# Side-chain changes in a minibinder against adenylate kinase

The target was bacterial adenylate kinase.

Target sequence: MRLILLGPPGAGKGTQAARLVEKYGIVQLSTGDMLRAAVKAGTEVGLKAKAVMESGGLVSDDIVIGVVSDRIDQPDCAKGFILDGFPRTVPQAEALTKMLASKGLKLDAVIELVVDAEALVARMENRVKETIAAGGTPRADDNPESFRKRLAEYQEKTAPLSGYYASTGELKTTDGMKSIDEVSAAMETILGA

Starting binder sequence: DPVLLRLYERYRHYLGIDSEDDFDFFMDAAAGFFKRKHGLSAEELGSPREIYDIMVRVSEAELIDLFAYLSQGFDDTEDQARRFIDALRQ

In silico complex, binder last:
Amino acid sequence: MRLILLGPPGAGKGTQAARLVEKYGIVQLSTGDMLRAAVKAGTEVGLKAKAVMESGGLVSDDIVIGVVSDRIDQPDCAKGFILDGFPRTVPQAEALTKMLASKGLKLDAVIELVVDAEALVARMENRVKETIAAGGTPRADDNPESFRKRLAEYQEKTAPLSGYYASTGELKTTDGMKSIDEVSAAMETILGA
Amino acid sequence: DPVLLRLYERYRHYLGIDSEDDFDFFMDAAAGFFKRKHGLSAEELGSPREIYDIMVRVSEAELIDLFAYLSQGFDDTEDQARRFIDALRQ
Repeated sequence: MRLILLGPPGAGKGTQAARLVEKYGIVQLSTGDMLRAAVKAGTEVGLKAKAVMESGGLVSDDIVIGVVSDRIDQPDCAKGFILDGFPRTVPQAEALTKMLASKGLKLDAVIELVVDAEALVARMENRVKETIAAGGTPRADDNPESFRKRLAEYQEKTAPLSGYYASTGELKTTDGMKSIDEVSAAMETILGA
Repeated sequence: DPVLLRLYERYRHYLGIDSEDDFDFFMDAAAGFFKRKHGLSAEELGSPREIYDIMVRVSEAELIDLFAYLSQGFDDTEDQARRFIDALRQ
């Protein structure tokens, strides 16, 4: 079972990923964790990433693909994985498809949690109210306008990626505004459980 | 030394990374980020103490950008960065 989850901040993607990990015995892969692990292991690609990052630069797509390729070859990925935070662009998605194909692999699905931006803002506002009621202080940048801006930026950057996976037939959508259990049930239906 | 120990403890606590090598990489990558951001030479910011001193001076937005940089923009690091910032300001 090889998956990508797409969803904006506040969509419940992490909760759904954790449930899929437990159900299918797969590994959730964070790109940041994979970069750090490759650096620590001293792999050829890890040392390249280290040198770029120590210079204040941005690692190339080739380096990131190499890090992912090395990671998914490990035994704990034998049943599959969930990628989180990668790909983020169409060129990265194309490179991922090519790398998986070179290993005789493909994605089973790219699942997008579709959300209502205003409903997510309302959820954030309720969390802020609960923080205040519990005697806490909300952070200055946890406000509706900041959150709304981050959602708009996410959707703008993600639309080409969703279009790419729709064009390959891998994209599946589900209503991310449903309850946690309802979203999980929809994902299981998508995956043929 | 006590300042660096406290920084290391906050790094471990809020990033969940339990290795001296991971801390050294974090500090080296943070140095690279600040050098590029502030136009510093390759020889500047040579010590963990200098990097800590910048971290306490810069804006929250720059520290959030630092955490995004450490994941190369691939992970959602904003919650981790905010928790780290709160601890740094205590």

All structures, and all judgments of whether a change strengthened, weakened or preserved binding, were computed rather than measured.

Mutant 1. When S19N was introduced into the binder, predicted binding weakened greatly relative to the starting design, which remained the incumbent. Binder Ser19, in a loop, had only grazed target Lys40. With the somewhat larger asparagine, no reliable complex was obtained, a loss that so marginal a contact did not explain.

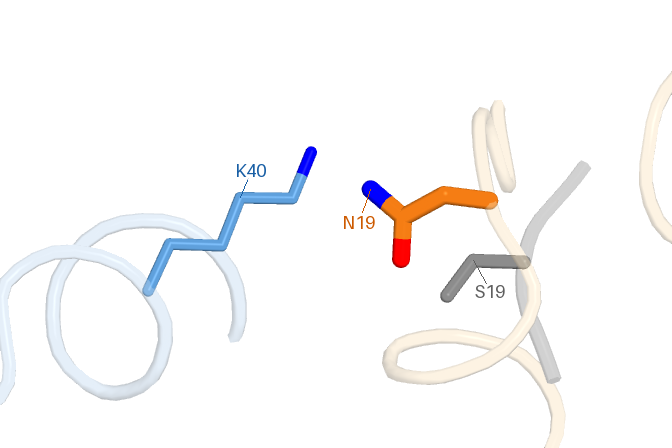
The S19N change near target Lys40, with the old side chain gray, the new one orange and the target residue blue. In every panel, a dashed line is a polar contact in that particular model; the text goes by what most predictions agree on, which may be fewer bonds.

Mutant 2. Our model suggested that G32I with E60F severely hindered recognition of the target. Binder Gly32, in helix 2, had lightly touched target Met53 through Gly56, whereas Glu60, in helix 4, had no persistent contact. The mutant could not be placed with confidence. A branched isoleucine may have crowded that target segment, although neither change was tested alone.

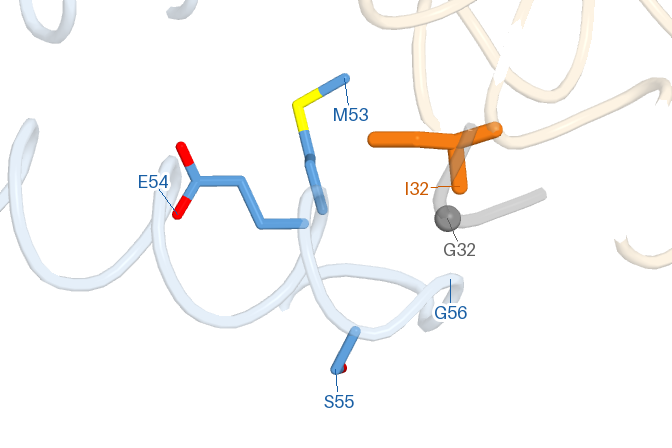
G32I beside target Met53, Glu54, Ser55 and Gly56.

Mutant 3. Swapping in F25L and F33Y gave a much weaker predicted binder. In binder helix 2, Phe25 had rested against target Arg36, Val39, Lys50 and Met53, while Phe33 had brushed target Gly56. No dependable binding mode remained. Leucine perhaps covered less of this surface than the ring had, but the added hydroxyl at position 33 could also have contributed.

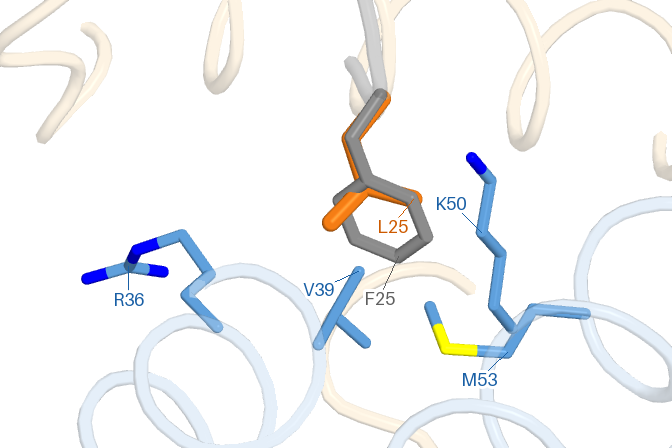
F25L with target Arg36, Val39, Lys50 and Met53.

Mutant 4. The F25R/F74Y mutant was expected to bind far less tightly than the incumbent. Binder loop residue Phe74 had nestled among target Thr31, Val64, Phe86, Arg88 and Gln92, its backbone hydrogen-bonded to Arg88. The mutant's placement was uncertain. A hydroxyl may have fitted poorly there, or arginine replacing the Phe25 ring may have been repelled by target Arg36 and Lys50.

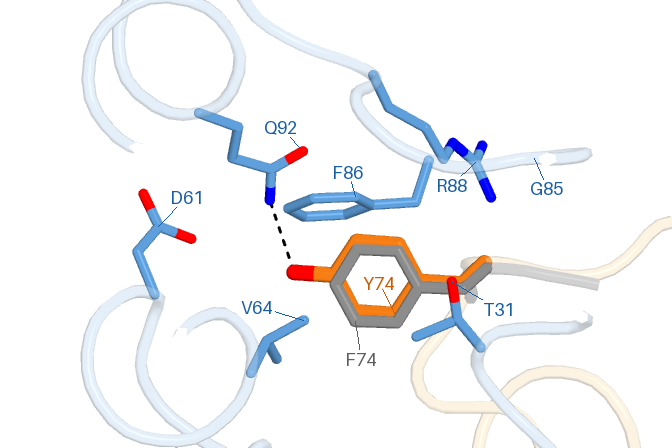
F74Y among target residues including Thr31, Val64, Phe86, Arg88 and Gln92.

Mutant 5. Together, A29M and G32H were predicted to render the binder far less potent than the incumbent. Binder Ala29 had lain against target Met53, with Gly32 one helical turn away skimming the same segment. No convincing complex emerged. As with mutant 2, this face of helix 2 plausibly lacked room for larger side chains.

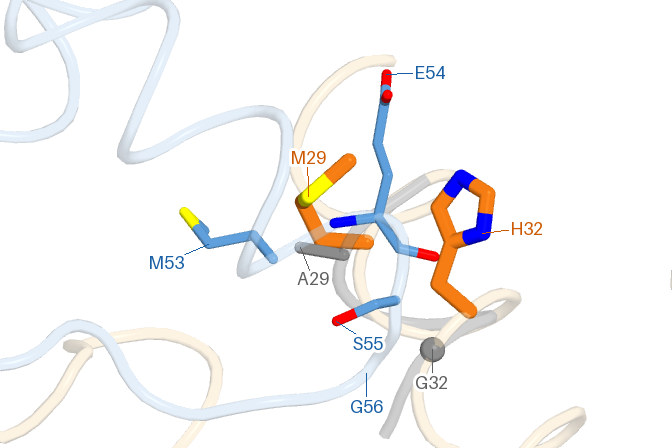
G32H and A29M opposite target Met53 through Gly56.

Mutant 6. With R82E introduced, computed binding fell sharply. Binder Arg82, in helix 5, had leaned on target Asp141 and formed a salt bridge with it, despite lying near target Arg139. The mutant had no well-defined placement. Charge reversal probably turned the attraction to Asp141 into repulsion, outweighing any benefit near Arg139.

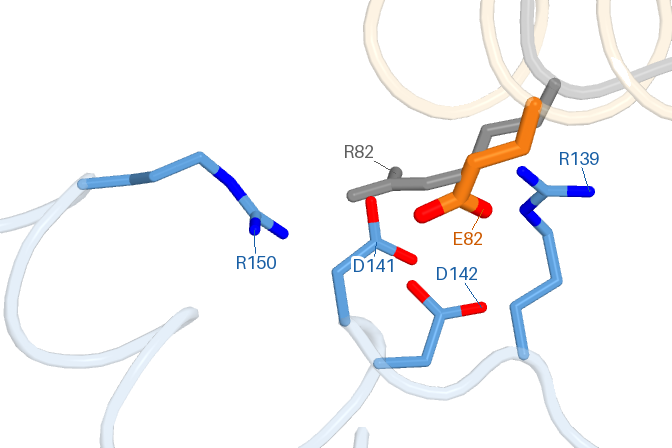
R82E laid onto the earlier design's pose, with target Arg139, Asp141, Asp142 and Arg150.

Mutant 7. Modelling suggested that S19E with Q72W strongly impaired recognition. Binder Gln72, in helix 4, had contacted target Leu35, Met53, Leu58 and Val59 and hydrogen-bonded to the Val59 backbone. New contacts could not be assigned reliably. Bulky tryptophan may have disrupted that fit, but S19E could not be dismissed, given the sensitivity of Ser19 in mutant 1.

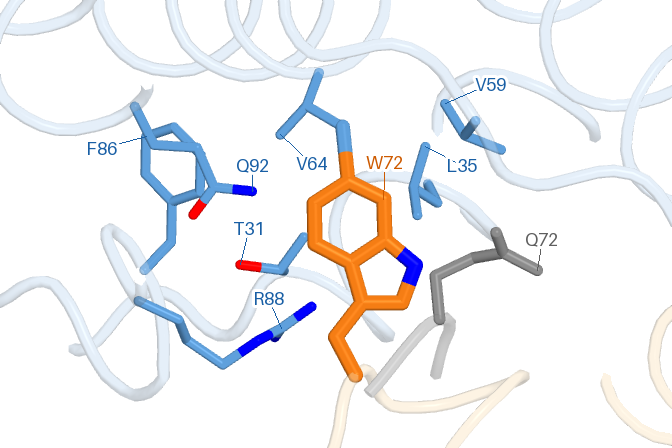
Q72W with target residues including Thr31, Leu35, Val59 and Arg88.

Mutant 8. Swapping in Y69S left the binder much weaker in the prediction. Binder Tyr69, in helix 4, had lain across target Met53, Gly56, Gly57 and Leu58, hydrogen-bonding to the backbone of Met53 and Gly57. Serine retained a hydroxyl but was presumably too short to reach these partners or cover their surface, and no trustworthy complex resulted.

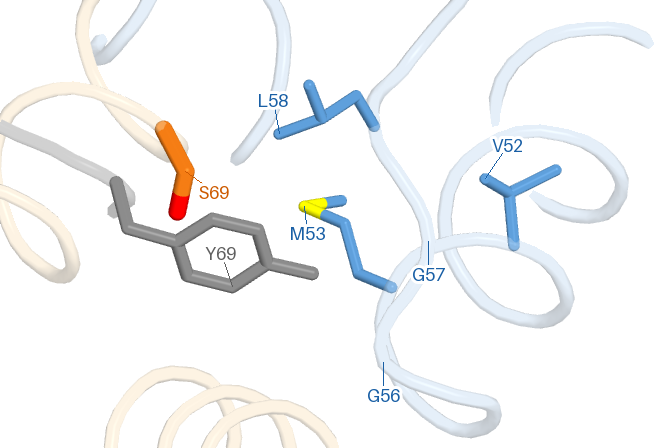
Y69S beside target Val52, Met53, Gly56, Gly57 and Leu58.

Mutant 9. The Y69R/R82E mutant was predicted to bind much less tightly than the incumbent. It gave up both the binder's tyrosine ring against target Gly56 and Gly57 and its salt bridge to target Asp141, and its orientation was unresolved. Because R82E alone had been highly damaging, the effect of Arg69 could not be separated.

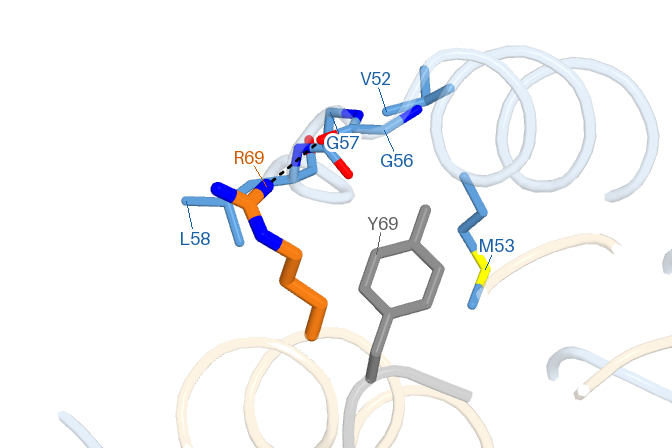
Y69R beside target Val52, Met53, Gly56, Gly57 and Leu58.

Mutant 10. K35R and D76F were computed to render the binder more potent, and both were carried forward in the new incumbent. In binder helix 2, Lys35 had lacked a lasting contact, whereas Arg35 hydrogen-bonded to the backbone of target Glu54. Binder loop residue Asp76 had grazed target Pro9 and Arg88, while Phe76 made no consistent contact. Elsewhere, binder Asp22 gained a salt bridge to target Arg36, the Gly73 backbone bonded to that same arginine, and Gln72 bonded to the target Gly57 backbone. Binder Phe25, Tyr69 and Gln72 lost packing against target Val39, Met53 and Leu35, respectively. The added polar contacts may have accounted for the gain, but neither change could be credited alone.

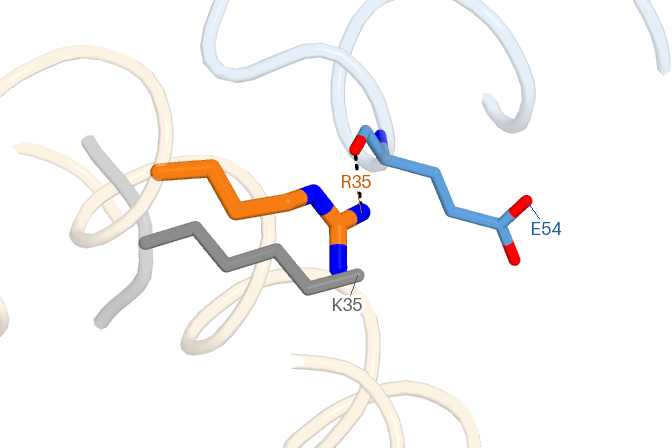
K35R near target Glu54.

Mutant 11. When D79H was introduced into this incumbent, predicted binding stayed about the same, and the change was not kept. Binder Asp79, in helix 5, had hydrogen-bonded to the target Ala140 backbone while lying near the like-charged Asp141. His79 merely brushed target Arg139, and binder Tyr69 lost packing against target Gly57. Relief of repulsion perhaps offset the lost bond.

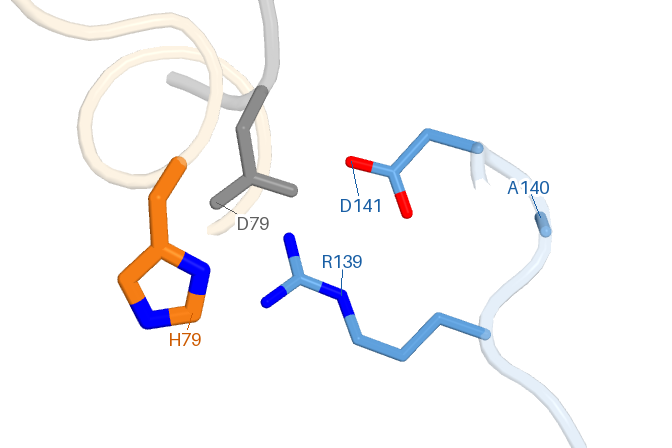
D79H with target Arg139, Ala140 and Asp141.

Mutant 12. Our model indicated that Q72F greatly hindered recognition. Binder Gln72 had contacted target Met53, Leu58 and Val59 and bonded to the backbone of Gly57 and Val59. Phe72 made only glancing contact with target Thr31, Leu35, Val59 and Arg88, and binder Glu78 lost packing against target Arg150. The site appeared to need the amide's hydrogen bonds, which a phenyl ring could not supply.

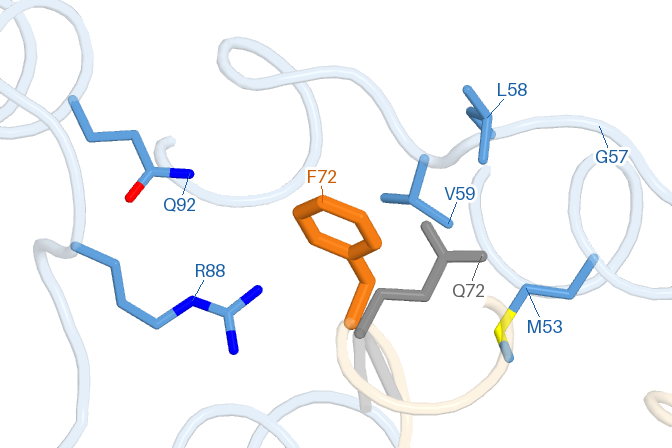
Q72F with target residues including Met53, Gly57, Leu58 and Val59.

Mutant 13. With D79W swapped in, the mutant was predicted to bind much like the incumbent, which was retained. Binder Trp79 rested against target Asp141, replacing both the aspartate's bond to target Ala140 and its unfavorable charge pairing. Together with D79H, this suggested a tolerant position.

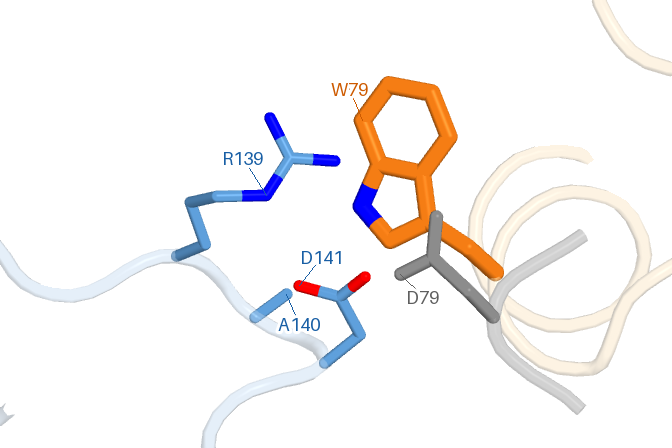
D79W with target Arg139, Ala140 and Asp141.

Mutant 14. The D75Y mutant was expected to bind far more loosely than the incumbent. Binder loop residue Asp75 had hydrogen-bonded to target Ser30, although close to the negative target Asp33. Tyrosine removed that charge conflict yet yielded no credible complex, suggesting that the hydrogen bond or a compact side chain mattered more.

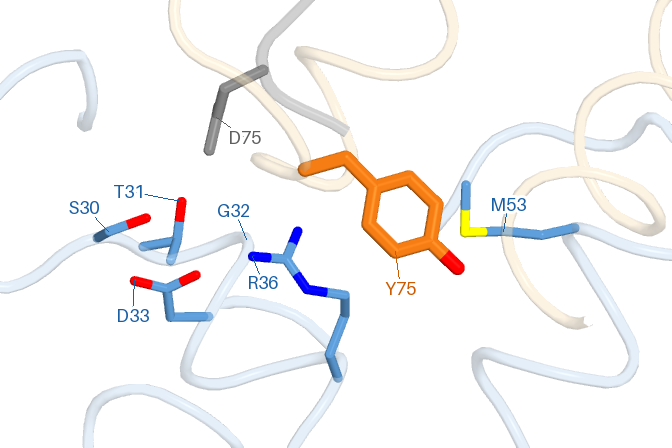
D75Y near target Ser30 through Asp33, Arg36 and Met53.

Mutant 15. D22Q and F74I were predicted to render the binder much less potent. In the incumbent, both positions had engaged target Arg36: Asp22, in helix 2, through packing and a salt bridge, and Phe74 through packing that differed from its starting contacts. The mutant could not be positioned reliably. Loss of the charge, the aromatic ring or both may have loosened the hold on this arginine.

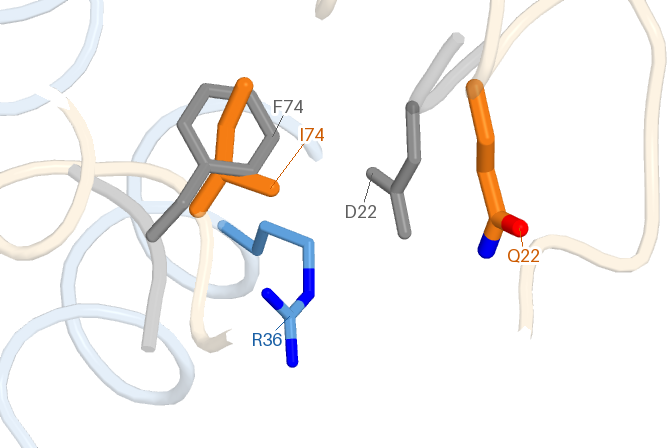
F74I and D22Q around target Arg36.

Mutant 16. Once D28F and Y69G were introduced, modelled binding dropped steeply. Binder Asp28, in helix 2, had touched the like-charged target Glu54, while Tyr69 had bonded to the backbone of target Met53 and Gly57. No clear binding mode was found. Removing the tyrosine was a likely cause, given mutant 8, and the effect of Phe28 remained unknown.

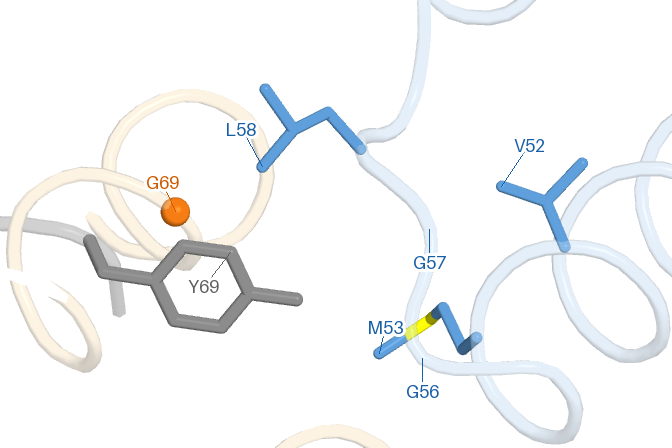
Y69G beside target Val52, Met53, Gly56, Gly57 and Leu58.

Mutant 17. Our model suggested that G73F greatly enhanced recognition, and the mutant became the incumbent. Binder Gly73, in helix 4, had offered only a backbone hydrogen bond to target Arg36. Phe73 kept it and settled against target Leu35, Met53 and Val59, apparently filling a vacant hydrophobic patch. Binder Asp21 gained a salt bridge to target Lys40, Phe25 exchanged contact with target Lys50 for Val39, and Asp28 moved from target Glu54 to Met53, leaving the like-charge pairing.

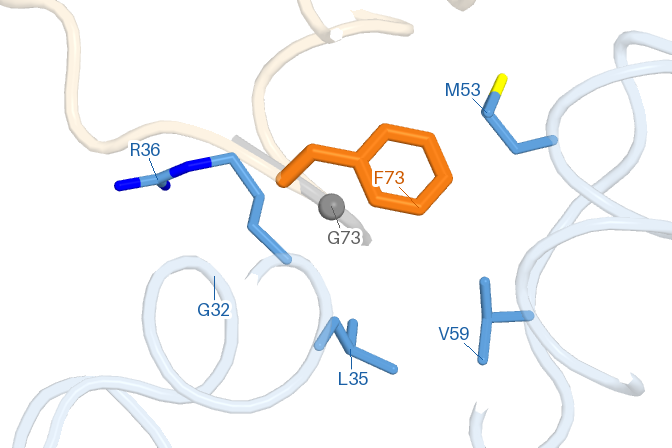
G73F with target Gly32, Leu35, Arg36, Met53 and Val59.

The best design overall was mutant 17, which carried K35R, G73F and D76F and was predicted to bind far better than the starting design.

Final binder sequence: DPVLLRLYERYRHYLGIDSEDDFDFFMDAAAGFFRRKHGLSAEELGSPREIYDIMVRVSEAELIDLFAYLSQFFDFTEDQARRFIDALRQ

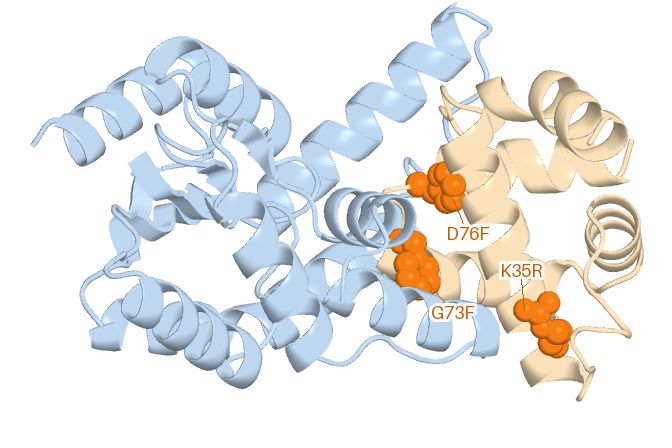
The final complex, with the target pale blue, the binder pale orange and side chains differing from the start shown as orange spheres.

Overall, the predictions favored hydrophobic coverage around target Met53, with binder Phe73 reaching target Leu35 and Val59 and binder Phe25 reaching Val39. Alongside, they favored side chains that hydrogen-bonded to the target backbone from Met53 to Val59, notably binder Tyr69 and Gln72, and possibly Arg35. Binder Asp75 suited target Ser30, and arginine was preferred to glutamate at position 82, near target Ala140 and Asp141. In the final model, acidic binder residues 21, 22 and 78 paired with target Lys40, Arg36 and Arg150, respectively, and Phe74 lay against target Arg36, although none of these positions was tested alone. Position 79 tolerated histidine and tryptophan.

The predictions disfavored shortening binder Tyr69, placing aromatic residues at 72 or 75, reversing the charge at 82 and, for unclear reasons, placing asparagine at 19. On the evidence of paired changes only, they also argued against enlarging Ala29 or Gly32 and against replacing Phe25 or Phe74.